Designing a minibinder against an immunity protein domain

A tyrosine on one of the target's helices stands at the heart of this site, within reach of both the first and third helices of a 69-residue minibinder. The target is the Immunity MXAN-0049 protein domain-containing protein from Negativicutes. All structures and binding outcomes here come from computational prediction, and none is measured.

Target sequence: MADGYSFYRLYGDTAAEEYVRPVHKLYQQLERGCARSEFQFLNHEKLEVSLDEGGGLDFPDFLYYEQIPLVSDALYRFFSDSGVDNLFYKPIYLNDEIIGVRKRYWLALPPRIRCLNYEASQFRDSDVPLKRAEKIVINPAKVGNYRIFCIEEVINRDIIITQELKEKLEKAQFTNLLFEIMED

Starting binder: RRRRTRKEEDEDAEIFFAVIIILDDIVEKYKKTGVIDTELVAIILALAAKLDEDDRELIAEAAEELFAE

The two are predicted to dock like this:
């Protein structure tokens, strides 16, 4: 087995003060669809989301508050142009009612796939006794051709990408798009 | 008022989504077998107790909808 093969977590800086922030409880509007990465279950009456007054003013390429991935038009096009064709997208409009700005983003939901190396992974038992992993180890043989995905076997919402996709995204220098190498 | 930290807000979202996933599993098992998985129900109740009343109301509404399908 080649040992130069790595997966990465894709995330955004939720501590950054310069970026806009959706109001708390966006998850309530996205419920089942976001939880399961399935568009037929996105049951909400509004695609309009207010911005929190305590947030900044900058609209980055990636927003990840509440573990909900929102991508800019530019990042949306980049995934499409890069042959990443397995993301579910839904337009979501961020509204800054104070300055009257309405900005389109895309909810970008990766597929949940069964890719866990259960033997090598470690589970936290005390707070959520089922399906919460303390250490996530991916089984590369189960990933197939997916380049961006989530893990069906656990409740952890980590977004995982292949090393090749990470390198392309990193080179393109999207704002607030961050990467952490995964344990093996 | 004193508000939840960013870390607490992310945990709220994780718990809420976990409850929805487990609820779907309970309903699917019930529709296939007629059996309600009481261990999963106990887990949902424990998780929902960590959320505020607004979240718990939405979870209850989701449960009613799913069982009515």
């Amino acid at each position: 087995m080649a040992d130069g093969y790595s997966f990465y977590r894709l995330y955004g800086d939720t501590a950054a003060e310069e970026y806009v922030r959706p109001v708390h409880k966006l998850y309530q509007q996205l419920e089942r669809g976001c939880a399961r990465s399935e568009f037929q279950f996105l049951n909400h009456e509004k695609l309009e989301v207010s911005l929190d007054e305590g947030g900044g003013l900058d609209f980055p390429d990636f927003l990840y508050y509440e573990q909900i991935p929102l991508v800019s038009d530019a990042l949306y096009r980049f995934f499409s142009d890069s042959g990443v064709d397995n993301l579910f997208y839904k337009p979501i409009y961020l509204n800054d009612e104070i300055i009257g700005v309405r900005k389109r983003y895309w909810l970008a939901l990766p597929p949940r796939i069964r890719c866990l190396n259960y033997e090598a992974s470690q589970f936290r038992d005390s707070d959520v006794p089922l399906k919460r992993a303390e250490k996530i180890v991916i089984n590369p043989a189960k990933v197939g051709n997916y380049r961006i995905f989530c893990i069906e076997e656990v409740i952890n919402r980590d977004i995982i990408i292949t090393q090749e996709l990470k390198e392309k995204l990193e080179k393109a220098q999207f704002t607030n798009l961050l990467f952490e190498i995964m344990e093996d | 008022r004193r508000r939840r930290t960013r870390k607490e807000e992310d945990e709220d979202a994780e718990i809420f989504f976990a409850v929805i996933i487990i609820l779907d599993d309970i309903v699917e098992k019930y529709k296939k077998t007629g059996v309600i998985d009481t261990e999963l129900v106990a887990i949902i109740l424990a998780l929902a107790a960590k959320l505020d009343e607004d979240d718990r109301e939405l979870i209850a509404e989701a449960a009613e909808e799913l069982f009515a399908e």

That tyrosine is target Y27, and binder D12, A13, F16, F17 and D55 gather around it. Each mutant carries replacements in the binder and is compared with the parent, meaning the best design so far.

What happens with A13W in helix 1 and L58Q in helix 3?

Prediction: The mutant underperforms in silico. Tryptophan keeps alanine's contacts with target Y27 and E66, reaches Q67 and R157, and hydrogen-bonds to the E66 backbone, while binder D10 loses its own bond to that backbone. Position 58 stays against target Q28. Added contacts do not guarantee a better design.

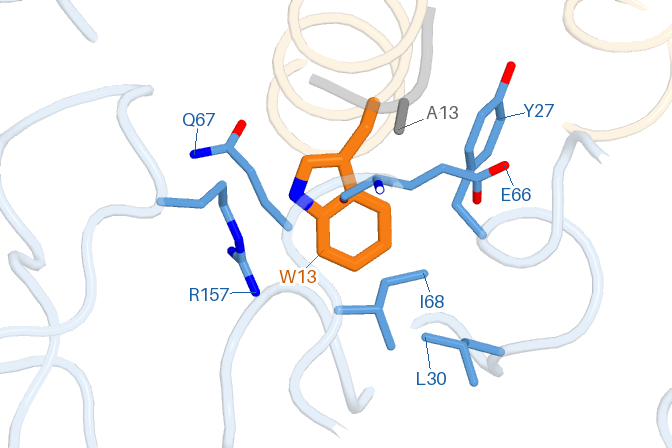
A13W is shown with the old side chain in gray, the new one in orange, and target residues including Y27, E66, Q67 and R157 in blue. The close-ups each come from a single predicted structure, whose polar contacts are dashed; the discussion ignores those that don't recur across predictions.

How does A13K fare, together with R4T in the opening loop?

Prediction: The modelled interaction gets much weaker. Lysine hydrogen-bonds to target Y27, but binder D10 again loses its bond to target E66. Position 4 gives up only a glancing contact with target H24. Both larger residues tried at 13 disturb the same bond, which suggests that space there is tight.

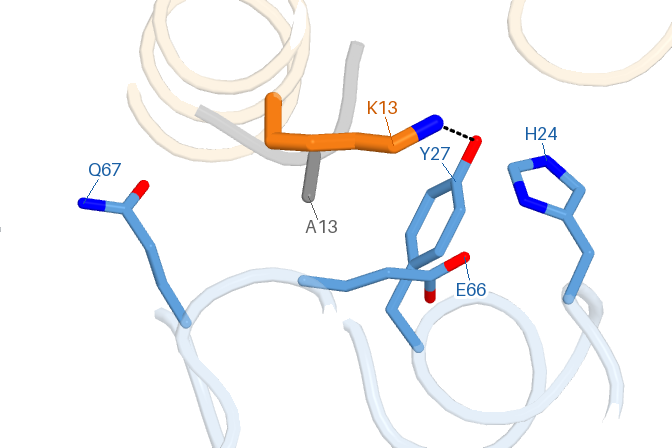
A13K appears with target H24, Y27, E66 and Q67.

What if F16Q in helix 1 accompanies I43F in helix 2?

Prediction: This pair is far inferior by the score. In the parent, F16 lies against target Y27, Q28 and E31, and I43 against target P129 and L130. The mutant cannot be placed reliably, so the lost ring at 16 and the added bulk at 43 are only possible causes.

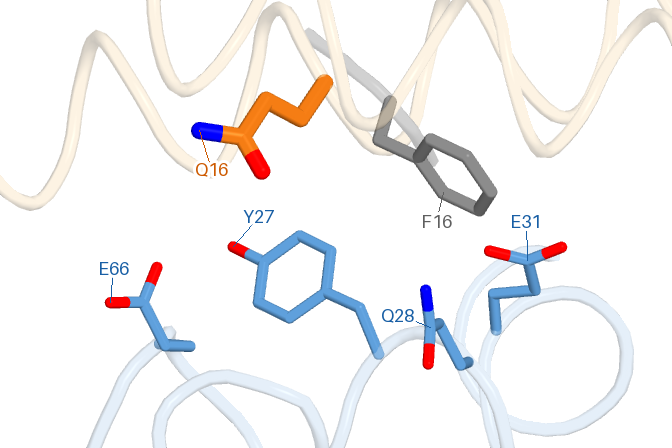
F16Q is drawn beside target Y27, Q28, E31 and E66.

What comes of changing charges through I21E in helix 1 and E65K in helix 3?

Prediction: The mutant roughly ties with the parent in silico and is set aside. Position 21 trades a nonpolar contact with target A35 for contact with R36 and a salt bridge to R112, perhaps an even exchange. Neither residue at 65 engages the target steadily.

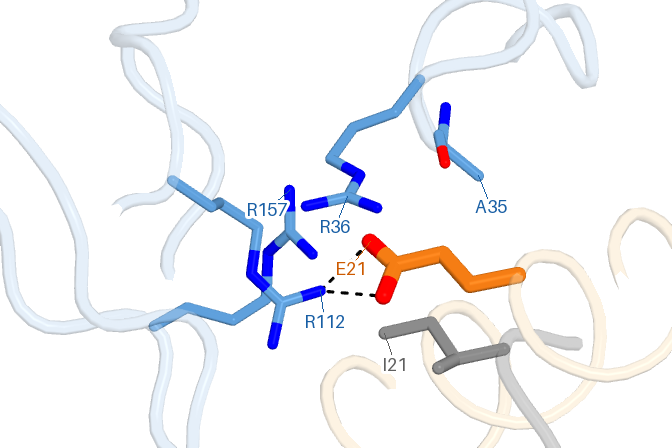
I21E is shown with target A35, R36, R112 and R157.

And what of A18N in helix 1 with D54K in helix 3?

Prediction: The modelled interaction is about unchanged, and the parent stays. Asparagine adds target V128 to alanine's contact with I155. Lysine settles against target Q28, where aspartate only grazed K25 and Q28. Binder F16, however, slips away from target Q28 and E31, possibly cancelling the gains.

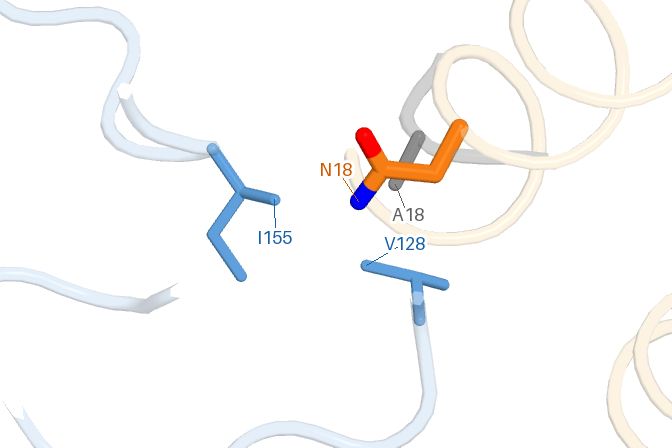
A18N appears beside target V128 and I155.

How do F16L and I21N, both in helix 1, affect the design?

Prediction: The mutant is inferior by the score. Leucine retains target Y27 but misses Q28 and E31, which the broader ring covered. Asparagine replaces a nonpolar contact with hydrogen bonds involving target A35 and R36. Binder D10 also loses its bond to target E66, and the new bonds apparently fail to make up for these losses.

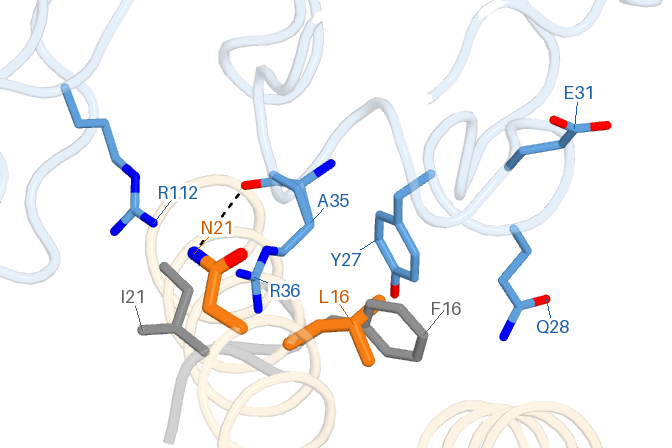
I21N and F16L are drawn with target Y27, Q28, E31, A35 and R36.

What follows from A18S together with D55M in helix 3?

Prediction: The mutant underperforms badly in silico. The parent's A18 touches target I155, while its D55 forms a salt bridge with target K25 and hydrogen bonds with Y27 and Q28. Methionine cannot reproduce that polar network, a plausible cause, although there is no trustworthy structure of the complex to confirm it.

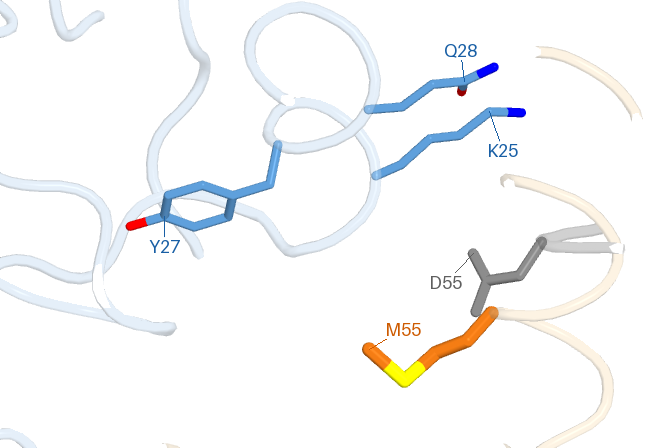
D55M is shown with target K25, Y27 and Q28.

What about D55W, paired with I43L?

Prediction: The modelled interaction gets weaker. Tryptophan rests against target K25 but forms neither aspartate's salt bridge nor its hydrogen bonds. Leucine keeps target P129 and loses L130. Either replacement could contribute, but both mutants at 55 fit a preference for a carboxylate there.

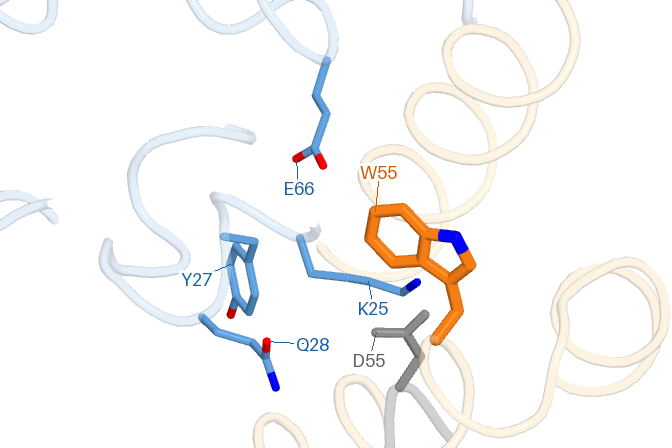
D55W appears among target K25, Y27, Q28 and E66.

Where do E9R and F17L, both in helix 1, take the design?

Prediction: The mutant outperforms the starting design in silico and becomes the parent. Arginine keeps the contact with target H24 and removes a negative charge near target E66, which may relieve repulsion. Leucine holds target Y27, A35 and R157, though here it lacks phenylalanine's contacts with C34 and I68. The credit cannot be divided between the two.

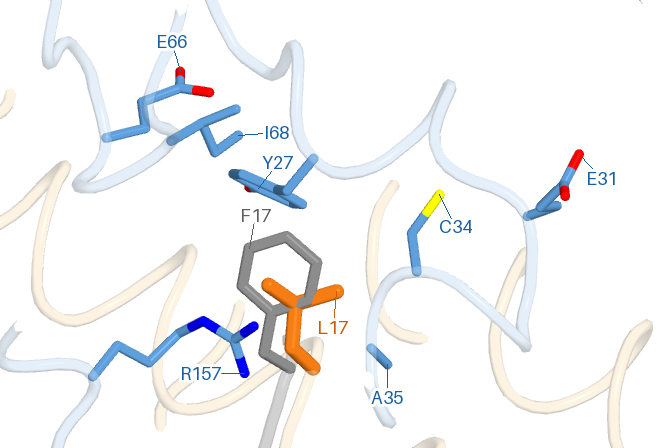
F17L is drawn with target Y27, C34, A35, I68 and R157.

What do D12V and E14D do on the same helix?

Prediction: By the score, the result is far inferior. In the parent, D12 touches target Y27, and E14 lies against target R157 while forming a salt bridge with R132. The shorter aspartate may fall short of that arginine, but the mutant's placement is too uncertain to tell, and valine may share the blame.

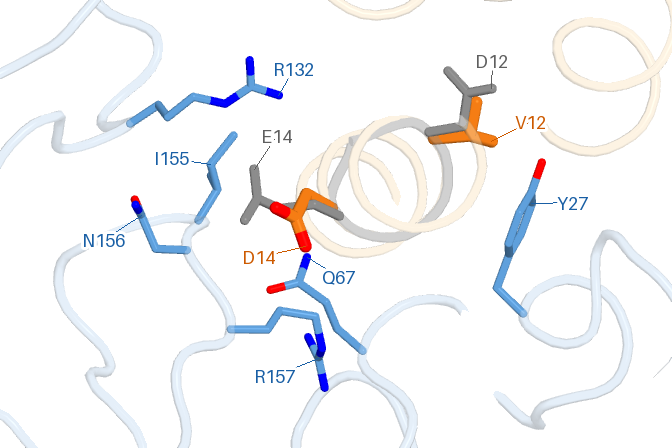
E14D and D12V are overlaid on the parent's pose, near target Y27, R132 and R157.

How does the design respond to the neighbouring replacements F16G and L17M?

Prediction: A much weaker modelled interaction results. The parent's F16 meets target Y27 and Q28, and its L17 meets target Y27, A35 and R157. No dependable arrangement emerges for the mutant. Glycine removes the ring and tends to destabilize helices, making it the likelier culprit.

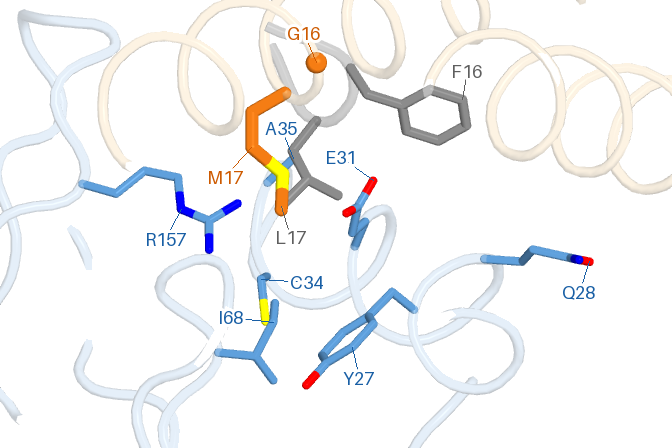
L17M and F16G are shown with target Y27, Q28, A35 and R157.

What is the effect of I43A with L58H?

Prediction: The mutant is superior by the score, and both replacements carry forward. Alanine preserves the contact with target P129 using less bulk. Histidine lies against target Q28, as leucine did, and adds a hydrogen bond that suits this polar neighbour. Helix 1 also gains contacts with target E66, Q67 and R132, so the binder may be seated better overall.

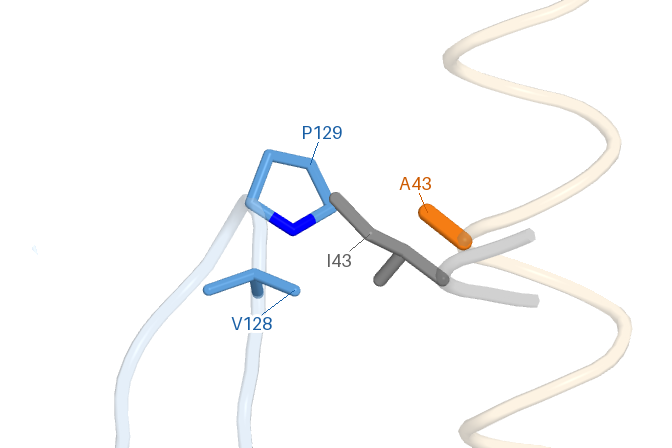
I43A appears beside target V128 and P129.

What happens when L17F restores the original ring and H58F adds another?

Prediction: In silico, little changes, and the parent is kept. F17 reaches target I68 on top of leucine's contacts. F58 gains target E31 but gives up the hydrogen bond to Q28, and binder D24 loses its salt bridge to target R36. The gains and losses may balance.

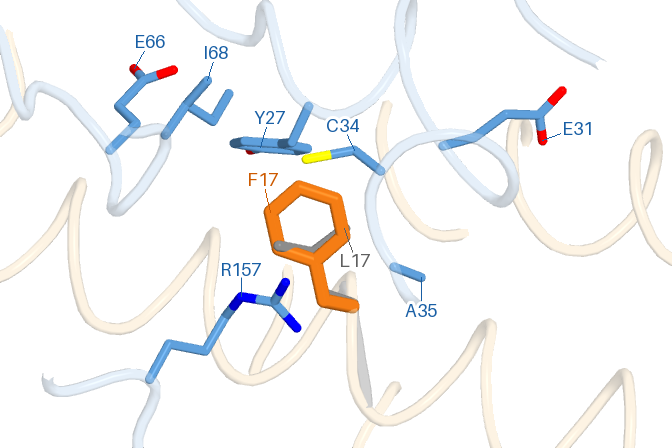
L17F is drawn with target Y27, C34, A35, I68 and R157.

And if L17F comes with R9D instead?

Prediction: The mutant is about level by the score and is not adopted. Phenylalanine gains target I68 and loses C34. Aspartate drops arginine's contacts with target H24 and E66 and returns a negative charge to the vicinity of E66. The contacts do not explain why this costs so little, and the result cautions against crediting the earlier gain to charge alone.

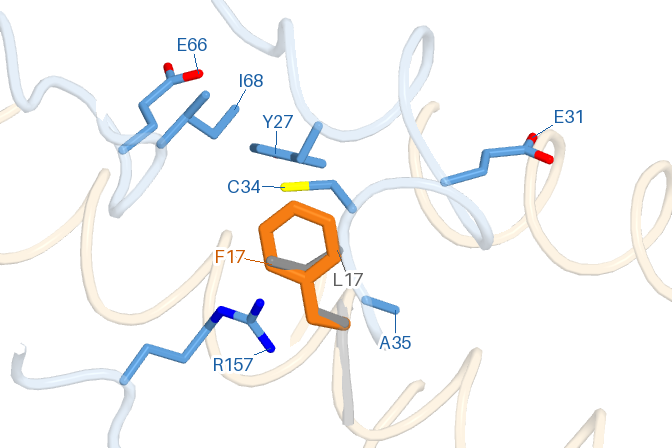
L17F is shown among target Y27, A35, E66, I68 and R157.

How does F16M perform alongside A18I?

Prediction: It underperforms by a wide margin in silico. Methionine keeps target Y27 but loses the ring's contacts with Q28 and E31. Isoleucine adds target L130 to I155, while binder E11 loses its links to target R124 and R132. The missing ring is again suspect, though extra bulk at 18 may also shift the helix.

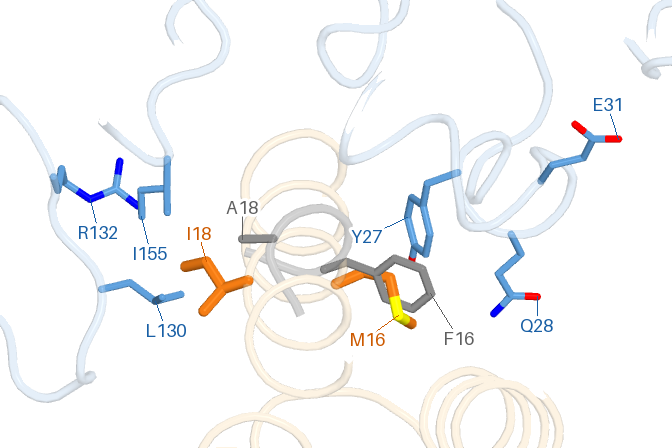
A18I and F16M appear with target Y27, Q28, E31, L130 and I155.

What results from K32E in helix 1 and L66R in helix 3?

Prediction: The modelled interaction gets stronger, and this mutant becomes the parent. Arginine keeps leucine's contact with target R32 and adds a salt bridge to target E31, which may outweigh having a like charge beside R32. Binder position 32 makes no lasting target contact before or after, though an indirect contribution remains possible.

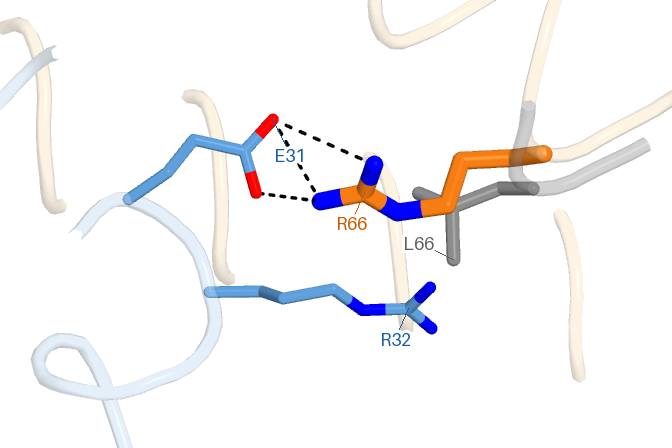
L66R is drawn beside target E31 and R32.

This last mutant is the best design overall and far outperforms the start in silico. It carries E9R, F17L, K32E, I43A, L58H and L66R.

Final binder: RRRRTRKERDEDAEIFLAVIIILDDIVEKYKETGVIDTELVAAILALAAKLDEDDREHIAEAAEERFAE

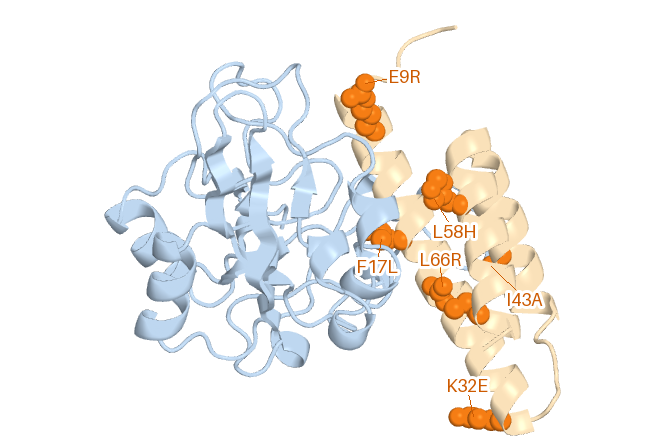
The whole final complex shows the target in pale blue, the binder in pale orange, and side chains that differ from the start as orange spheres.

So what does this target want from a binder? Because the replacements come in pairs, each preference is an inference. The predictions favor a nonpolar face on helix 1 against target Y27 and its neighbours: a small alanine at 13, phenylalanine at 16, and either leucine or phenylalanine at 17. Around that face they favor matched polar groups, with binder D55 joining target K25, Y27 and Q28, and binder E14 reaching target R132.

Toward the edges, the favored design sets binder R9 beside target H24 and E66, a compact binder A43 against target P129, binder H58 at target Q28, and binder R66 at target E31. Binder positions 21 and 54 appear more tolerant. The predictions argue against enlarging position 13, removing the ring at 16 or replacing the acid at 55 with a nonpolar residue, and, more tentatively, against shortening E14 or making position 12 nonpolar.